The target is the bacterial small ribosomal subunit protein uS17. The site considered here is a surface formed mostly by strands, with an adjoining helical segment and loops, and it mixes hydrophobic and basic side chains.

Target sequence: MVGVVTSDKMAKTRAVVVNRLVPHTLYRKTMKLRTKFYAHDEKNESKAGDKVRIQACRPLSRLKRWRVVEILK

Starting binder sequence: HHHEEEEEEREEILEMLEIEFENLEQLMKTIIMLKKDIKQADKNKSPKIRRKLLMSLRYYQRIFRRNMREVIELIKEL

Structure prediction before any mutation:
Amino acid sequence: MVGVVTSDKMAKTRAVVVNRLVPHTLYRKTMKLRTKFYAHDEKNESKAGDKVRIQACRPLSRLKRWRVVEILK
Amino acid sequence: HHHEEEEEEREEILEMLEIEFENLEQLMKTIIMLKKDIKQADKNKSPKIRRKLLMSLRYYQRIFRRNMREVIELIKEL
């Protein structure tokens, strides 16, 4: 799953927004839905604005159920 | 330490709720438009168009219900 880091202010935690495109065939339009995930970044390597790949993992906290597996260019 | 962590989590939950409400707003606008178009298809006696609109309405209503469940779960975390 790919998204954009929107916050890097917490240690080892990144807010990542993923856009999902929902096609509307009758209206020839695409609806864009957003979902915010909290992903673990053990080394604090990703920063706000970075495009990242995240993967579901065991719950690390109440909100953190994803981890950053790759920073995309 | 303890109070600061709880406040940060609450702020994060509120931000997640804002995003879910934005999604629900888009979905509701689409659902309202579909209901108006179904009513117009009835007036135009266009059963093929009406059926396609109904299938689309059910699809968006299903997505809306899933998003509402997410909102409810987030509210429980506050």
């Amino acid at each position: 799953m790919v998204g954009v880091v929107t916050s890097d202010k917490m240690a080892k935690t990144r807010a990542v927004v993923v856009n999902r495109l929902v096609p509307h065939t009758l209206y020839r339009k695409t609806m864009k839905l957003r979902t915010k995930f909290y992903a673990h970044d053990e080394k604090n390597e990703s920063k706000a604005g970075d495009k990242v790949r995240i993967q579901a993992c065991r719950p690390l906290s109440r909100l953190k159920r994803w981890r950053v597996v790759e920073i995309l260019k | 330490h303890h109070h600061e962590e709880e406040e940060e989590e609450r702020e994060e939950i509120l931000e997640m709720l804002e995003i879910e409400f934005e999604n629900l707003e888009q979905l509701m606008k689409t659902i309202i438009m579909l209901k108006k178009d179904i009513k117009q298809a009835d007036k135009n006696k266009s059963p093929k168009i009406r059926r396609k609109l109904l299938m689309s309405l059910r699809y968006y209503q299903r997505i809306f219900r899933r998003n509402m469940r997410e909102v409810i779960e987030l509210i429980k975390e506050l």

The binder is a 78-residue helical minibinder that initially cannot be placed on the target with confidence. All structures and changes in binding described here come from computation, not experiment. Each candidate is made from, and compared with, the best design so far, called the parent sequence.

## Candidate 1: p.Leu27Glu

Binder Leu27 lies in helix 1 and has no assignable contacts in the unplaced starting design. The substitution is predicted to weaken affinity and is discarded. This candidate also lacks a reliable binding mode, so contacts cannot explain the result.

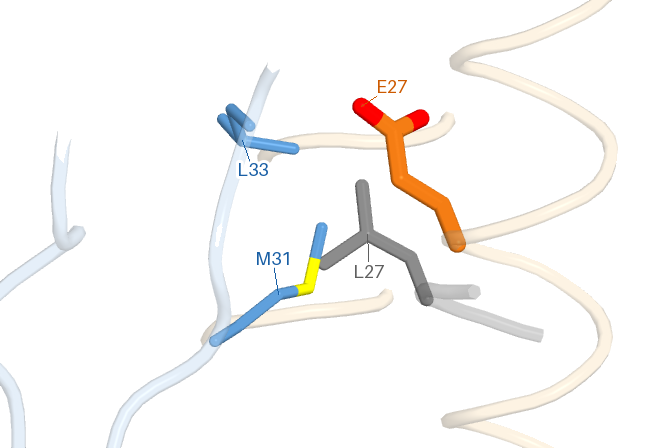
Substitution p.Leu27Glu, with the old side chain in gray, the new one in orange, and target Met31 and Leu33 in blue. The close-ups each come from a single predicted structure, whose polar contacts are dashed; the text follows the consensus of the predictions, so the two can differ.

## Candidate 2: p.Tyr60Phe

Binder Tyr60, in helix 2, likewise has no defined partners. The variant is predicted to associate more readily than the parent sequence and replaces it. A credible complex now forms, with Phe60 against target Val22, His24 and Met31. Removing the hydroxyl probably lets the ring enter this largely nonpolar patch without burying a polar group.

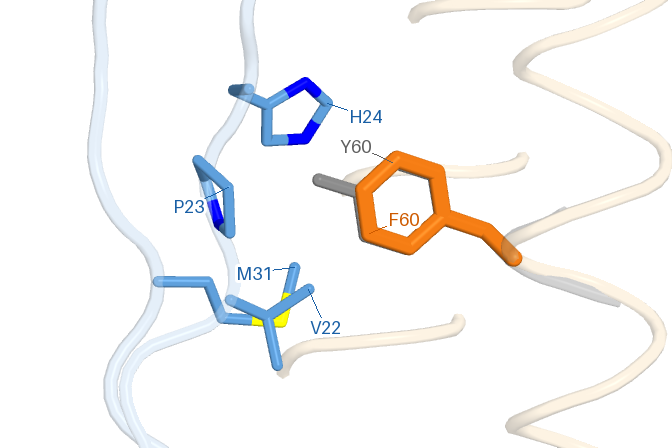
Substitution p.Tyr60Phe with target Val22, Pro23, His24 and Met31.

## Candidate 3: p.Glu12Trp, p.Asn23Tyr and p.Tyr59Val

In helix 1, binder Glu12 rests on target Tyr38 and Leu63, while binder Asn23 contacts target Leu33 and hydrogen-bonds to the backbone of target Arg34. In helix 2, Tyr59 meets target Val22. If all three substitutions are introduced, the predicted result is a large impairment of binding, and none is kept. The binder loses its defined placement. The bulky new rings may crowd helix 1, but the individual effects cannot be separated.

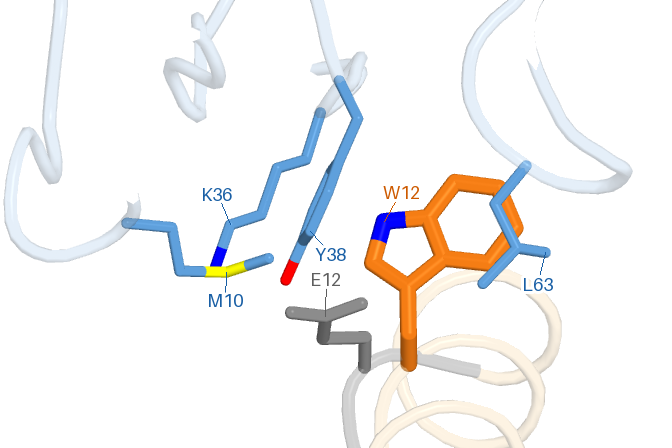
Substitution p.Glu12Trp with target Met10, Lys36, Tyr38 and Leu63.

## Candidate 4: p.Glu77Met

Near the end of helix 2, binder Glu77 forms a salt bridge and a backbone hydrogen bond with target Arg62. The substitution improves predicted affinity and is carried forward. Met77 retains the backbone bond and lies against target Arg62 and Leu63, suggesting that nonpolar packing is worth more here than the charge pair.

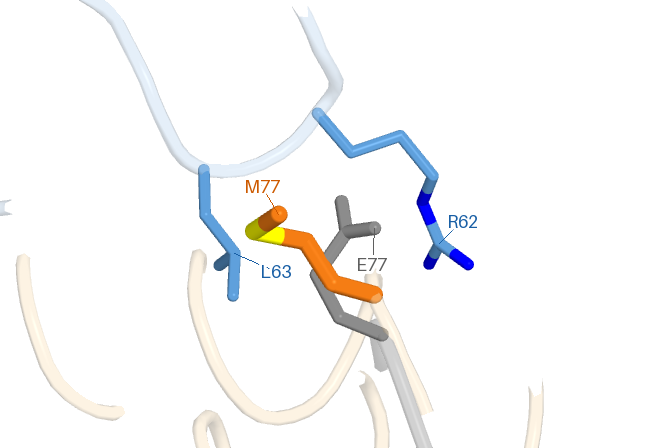
Substitution p.Glu77Met with target Arg62 and Leu63.

## Candidate 5: p.Glu12Asp, p.Ile19Ala and p.Ile63Leu

Binder Glu12 now supplements its packing with a salt bridge to target Lys36 and a hydrogen bond to target Tyr38. In helix 1, Ile19 lies on target Arg34 and Lys36, and in helix 2, Ile63 grazes target Val22 and Leu33. The variant is expected to associate less readily than the parent sequence and is dropped. No reliable complex remains. Shortening two contacting side chains is a plausible cause, although no substitution is isolated.

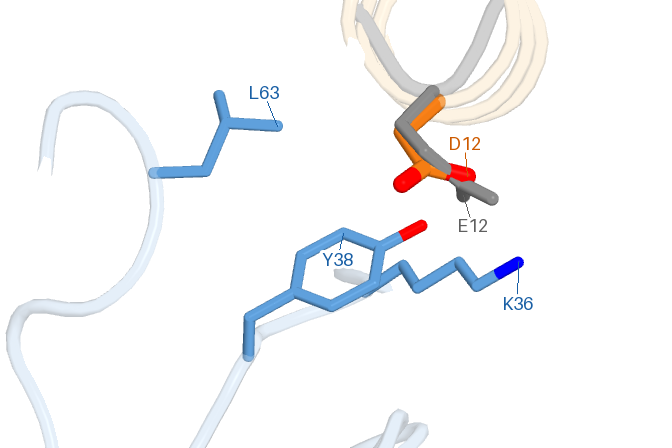
Substitution p.Glu12Asp with target Lys36, Tyr38 and Leu63.

## Candidate 6: p.Gln26Lys

Binder Gln26, in helix 1, touches target Met31 and hydrogen-bonds to the backbone of target Lys32. If lysine is introduced, computed binding is essentially unchanged, and the parent sequence stands. Lys26 keeps both interactions and also reaches target Leu33. Either long hydrogen-bond donor appears adequate.

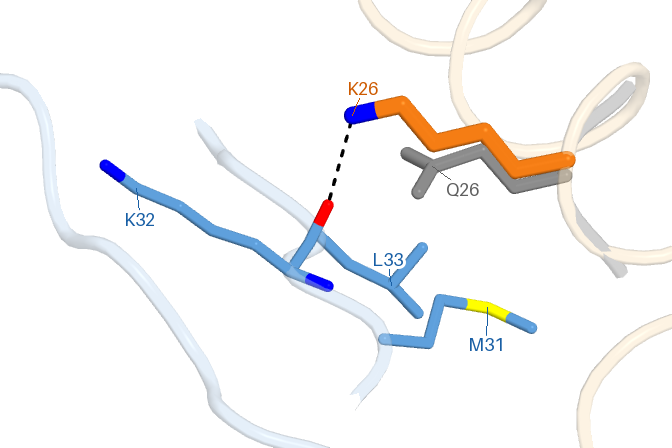
Substitution p.Gln26Lys with target Met31, Lys32 and Leu33.

## Candidate 7: p.Glu9Val and p.Glu12Asp

Binder Glu9, in helix 1, lies against target Arg62 and Leu63 and forms a salt bridge with the arginine. Binder Glu12 engages target Lys36, Tyr38 and Leu63. The two substitutions together weaken predicted affinity and are not retained. Both new residues keep their packing partners, and Asp12 still hydrogen-bonds to target Tyr38. Both salt bridges disappear, however, and either loss could contribute.

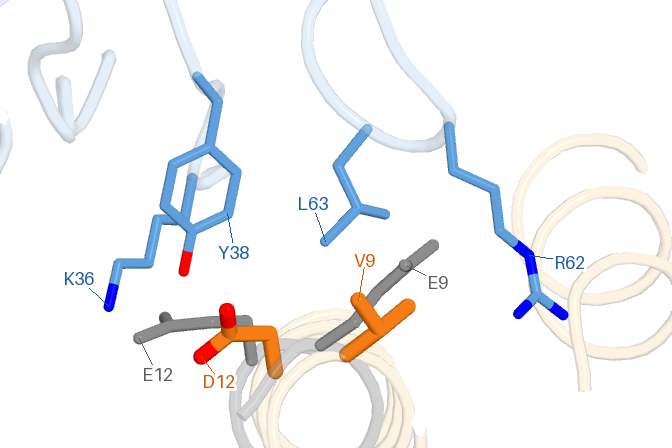
Substitutions p.Glu12Asp and p.Glu9Val with target Lys36, Tyr38, Arg62 and Leu63.

## Candidate 8: p.Asn23Ser

Serine shortens binder residue 23, which contacts target Leu33 and the backbone of target Arg34. The variant is modelled as associating less readily than the parent sequence and is set aside. Ser23 preserves both interactions, while binder Ile19 and Gln26 gain contact with target Thr35 and Leu33, respectively. These contacts do not account for the decline.

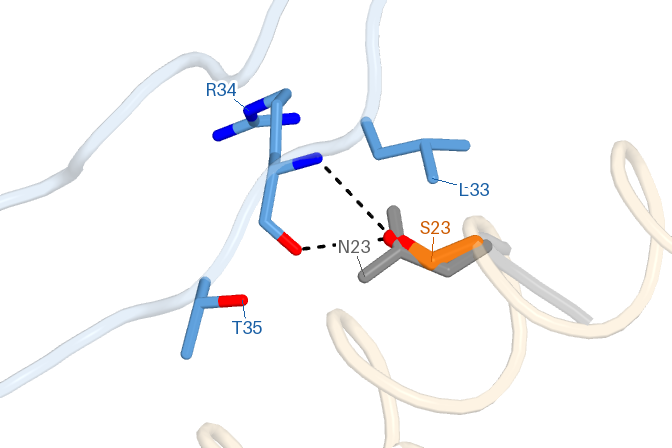
Substitution p.Asn23Ser with target Leu33, Arg34 and Thr35.

## Candidate 9: p.Glu12Met and p.Ile19Tyr

Binder Glu12 makes polar bonds to target Lys36 and Tyr38 and rests on target Tyr38 and Leu63. Binder Ile19 covers target Arg34 and Lys36. If both substitutions are introduced, the prediction is a large improvement in binding, and both enter the parent sequence.

Met12 nestles among target Met10, Tyr38 and Leu63, and Tyr19 adds target Val17 to the partners of the isoleucine. Binder Glu15 gains a hydrogen bond to target Tyr38. Broader packing, with a neighboring glutamate taking over a polar role, is the likely explanation, although the credit cannot be divided between the substitutions.

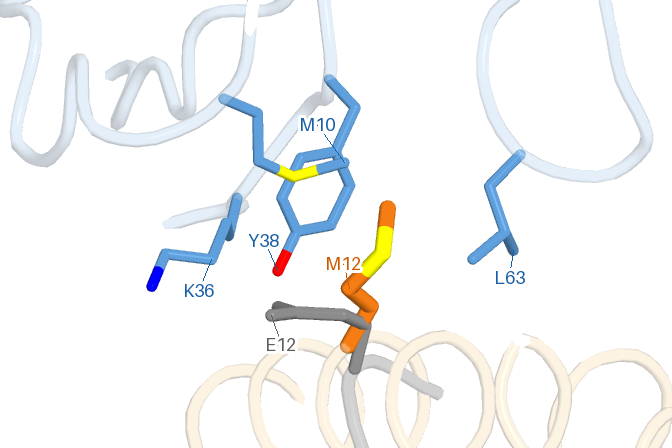
Substitution p.Glu12Met with target Met10, Lys36, Tyr38 and Leu63.

## Candidate 10: p.Glu6Arg

Binder Glu6, early in helix 1, has no persistent target contact. The charge reversal leaves predicted affinity about as it is and is not adopted here. Arg6 also finds no lasting partner, consistent with a position outside the interface.

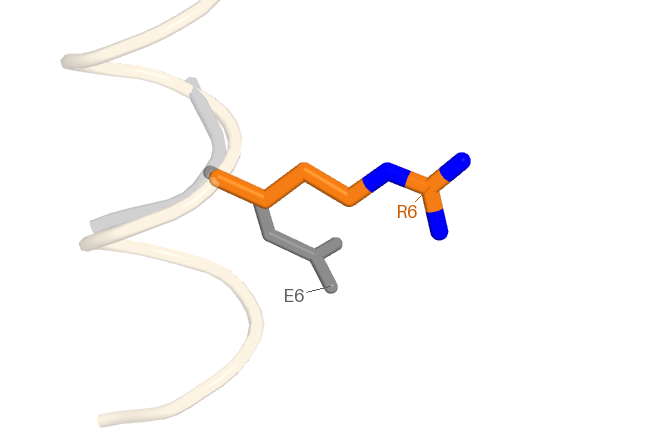
Substitution p.Glu6Arg, with no target residue near enough to be drawn.

## Candidate 11: p.Met55Arg

Binder Met55, in helix 2, does not engage the target consistently. The variant is predicted to associate about as readily as the parent sequence, which is retained. Arg55 is equally unengaged, which probably explains the tolerance.

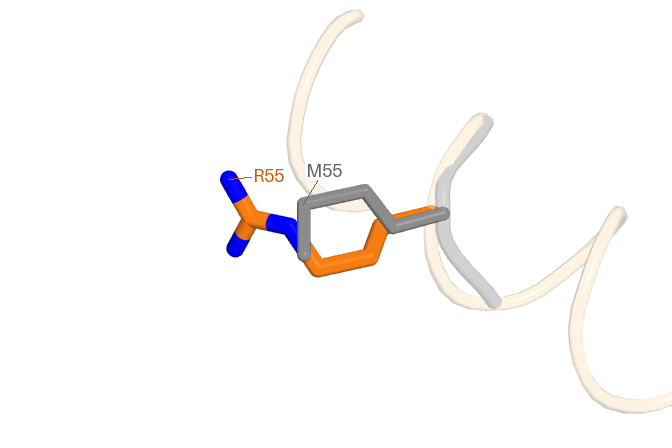
Substitution p.Met55Arg, with no target residue within drawing range.

## Candidate 12: p.Tyr19Arg

Binder Tyr19 spans target Val17, Arg34 and Lys36. If arginine is introduced, binding is expected to be impaired, so tyrosine stays. Arg19 loses target Val17 and only brushes the two basic residues. Lost ring packing and repulsion between positive charges may both contribute.

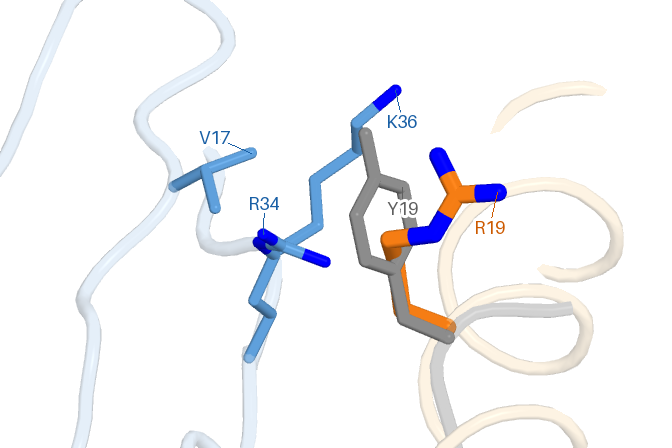
Substitution p.Tyr19Arg with target Val17, Arg34 and Lys36.

## Candidate 13: p.Glu6Arg, p.Gln26Lys and p.Tyr59Lys

Binder Glu6 has no stable partner, binder Gln26 meets target Met31 and the backbone of target Lys32, and binder Tyr59 leans on target Val22. The combination improves computed affinity, and all three substitutions are carried forward.

Arg6 remains free, and Lys26 keeps the glutamine's contacts while approaching the like-charged target Arg34. Lys59 exchanges packing for a hydrogen bond to the backbone of target Pro23. Because the first two substitutions are roughly neutral alone, this bond is a plausible source of the gain, but p.Tyr59Lys is not tested separately and the effect may be joint.

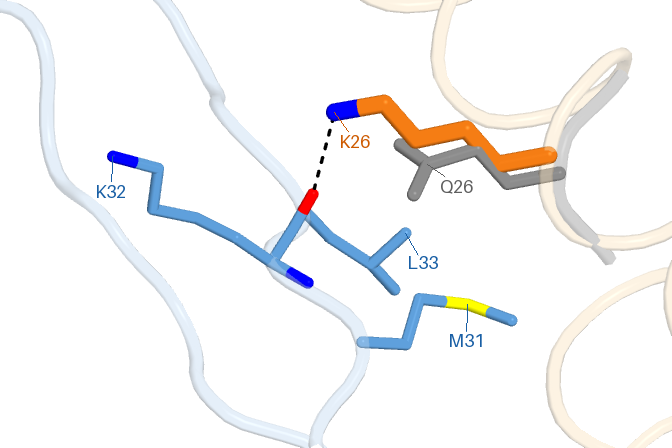
Substitution p.Gln26Lys with target Met31, Lys32 and Leu33.

## Candidate 14: p.Asn23Asp

Aspartate places a carboxylate where binder Asn23 meets target Leu33 and the backbone of target Arg34. The variant is predicted to associate less readily than the parent sequence and is rejected. Both contacts persist, binder Asp37 gains packing against target Tyr27, and binder Lys26 is no longer close to target Arg34. None of this explains the decline, though a charge may be costlier than an amide to strip of water beside the target backbone.

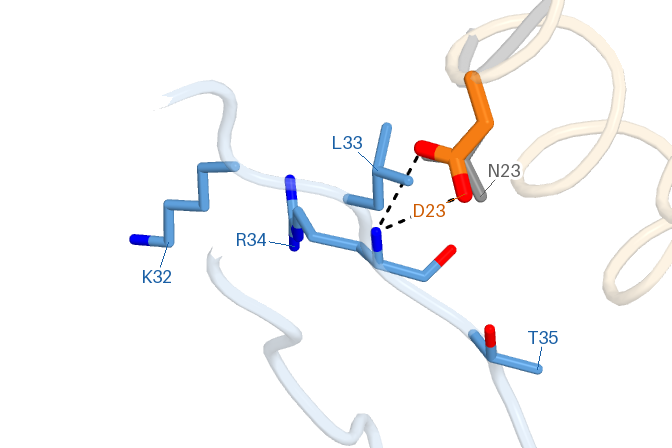
Substitution p.Asn23Asp with target Lys32, Leu33, Arg34 and Thr35.

## Candidate 15: p.Ile13Thr, p.Lys52Arg and p.Arg66Glu

In helix 1, binder Ile13 contacts target Leu63. In helix 2, binder Lys52 contacts target Leu26, and binder Arg66 sits near the like-charged target Arg20. If these substitutions are introduced, modelled binding shows no clear change, and none is kept. Thr13 scarcely reaches target Leu63, Arg52 preserves its contact, and Glu66 forms a salt bridge with target Arg20. Binder Asp37 again packs against target Tyr27. Gains and losses may cancel, or each may be small.

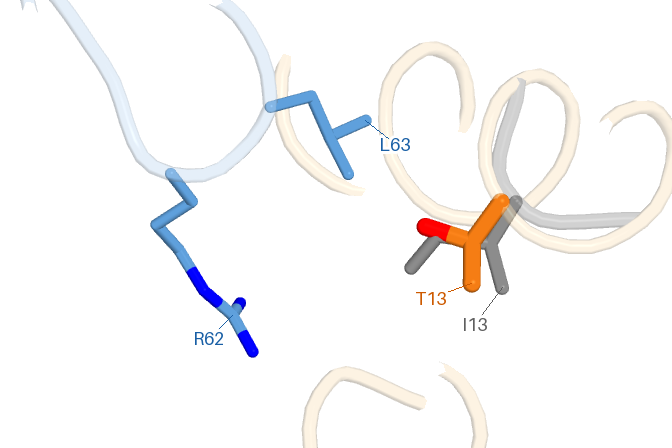
Substitution p.Ile13Thr with target Arg62 and Leu63.

## Candidate 16: p.Tyr19Asp

A short acidic side chain replaces the binder ring lying across target Val17, Arg34 and Lys36. The substitution greatly weakens predicted affinity and is discarded. Asp19 contacts only target Arg34, with which it forms a salt bridge, while binder Asp37 and Lys26 shift as in candidate 14. Charge complementarity apparently cannot replace broad packing here.

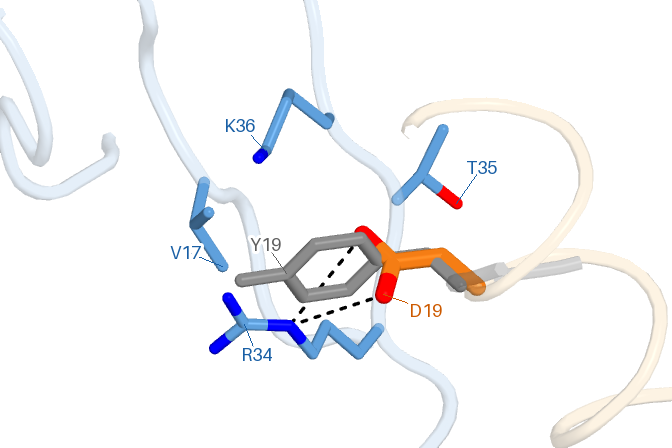
Substitution p.Tyr19Asp with target Val17, Arg34, Thr35 and Lys36.

## Candidate 17: p.Met12Val

Binder Met12 sits among target Met10, Tyr38 and Leu63. The variant is expected to associate far less readily than the parent sequence, so methionine remains. Val12 no longer reaches target Met10, and binder Met16 loses contact with target Tyr38. Hydrophobicity alone therefore seems insufficient without the reach of a long, unbranched side chain.

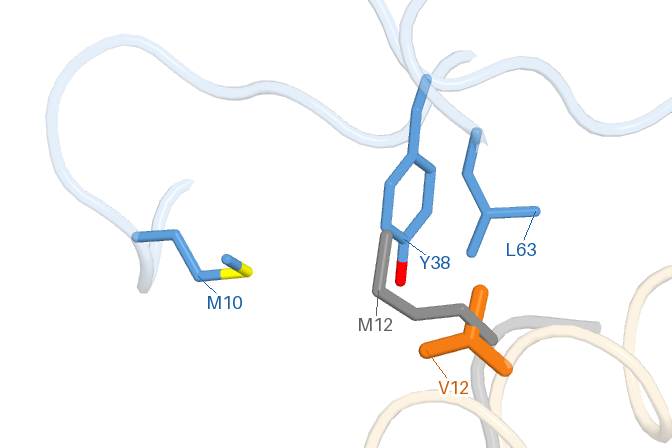
Substitution p.Met12Val with target Met10, Tyr38 and Leu63.

## Candidate 18: p.Glu15Phe

Binder Glu15, in helix 1, forms a salt bridge with target Lys36 and a hydrogen bond with target Tyr38. If phenylalanine is introduced, the predicted result is impaired binding, and glutamate is retained. Phe15 makes only glancing contact with either residue. Binder Met12 gains a backbone hydrogen bond to target Tyr38, which apparently does not offset the lost polar interactions.

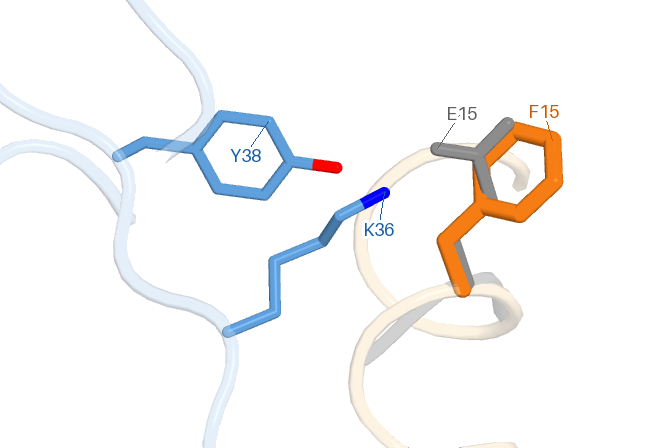
Substitution p.Glu15Phe with target Lys36 and Tyr38.

## Final design and target preferences

The best design is candidate 13, which is predicted to bind far better than the starting sequence, through a confidently modelled interface. It carries p.Glu6Arg, p.Glu12Met, p.Ile19Tyr, p.Gln26Lys, p.Tyr59Lys, p.Tyr60Phe and p.Glu77Met.

Final binder sequence: HHHEEREEEREMILEMLEYEFENLEKLMKTIIMLKKDIKQADKNKSPKIRRKLLMSLRKFQRIFRRNMREVIELIKML

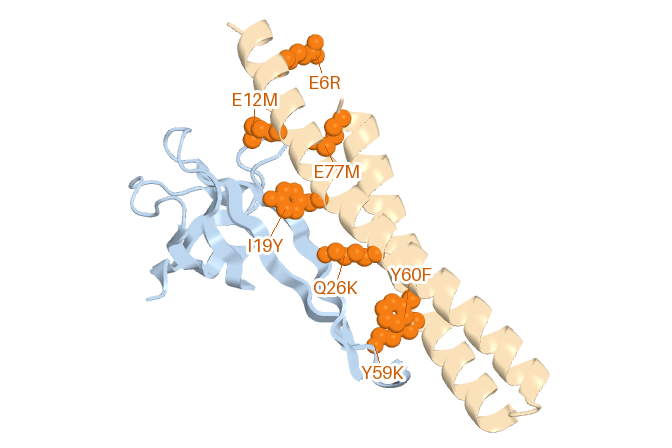
The final complex, with the target in pale blue, the binder in pale orange and side chains that differ from the start as orange spheres.

The predictions favor extensive packing despite the basic character of the site. Binder position 12 prefers a long, flexible nonpolar side chain reaching target Met10, Tyr38 and Leu63, and position 19 prefers an aromatic ring across target Val17, Arg34 and Lys36. Binder Phe60 suits the patch at target Val22, His24 and Met31, and binder Met77 suits target Arg62 and Leu63.

Around these anchors, the predictions favor glutamate at binder position 15 and a neutral amide at position 23. Binder Glu9, paired with target Arg62, and binder Lys59, bonded to the target backbone, are supported only by combined substitutions. Binder positions 6, 26 and 55 tolerate the alternatives tried.

Binder changes predicted to be unfavorable include valine at position 12, phenylalanine at 15, arginine or aspartate at 19, serine or aspartate at 23, and glutamate at 27. Positions 19 and 77 both suggest that, against this target, good packing should not be traded for a salt bridge.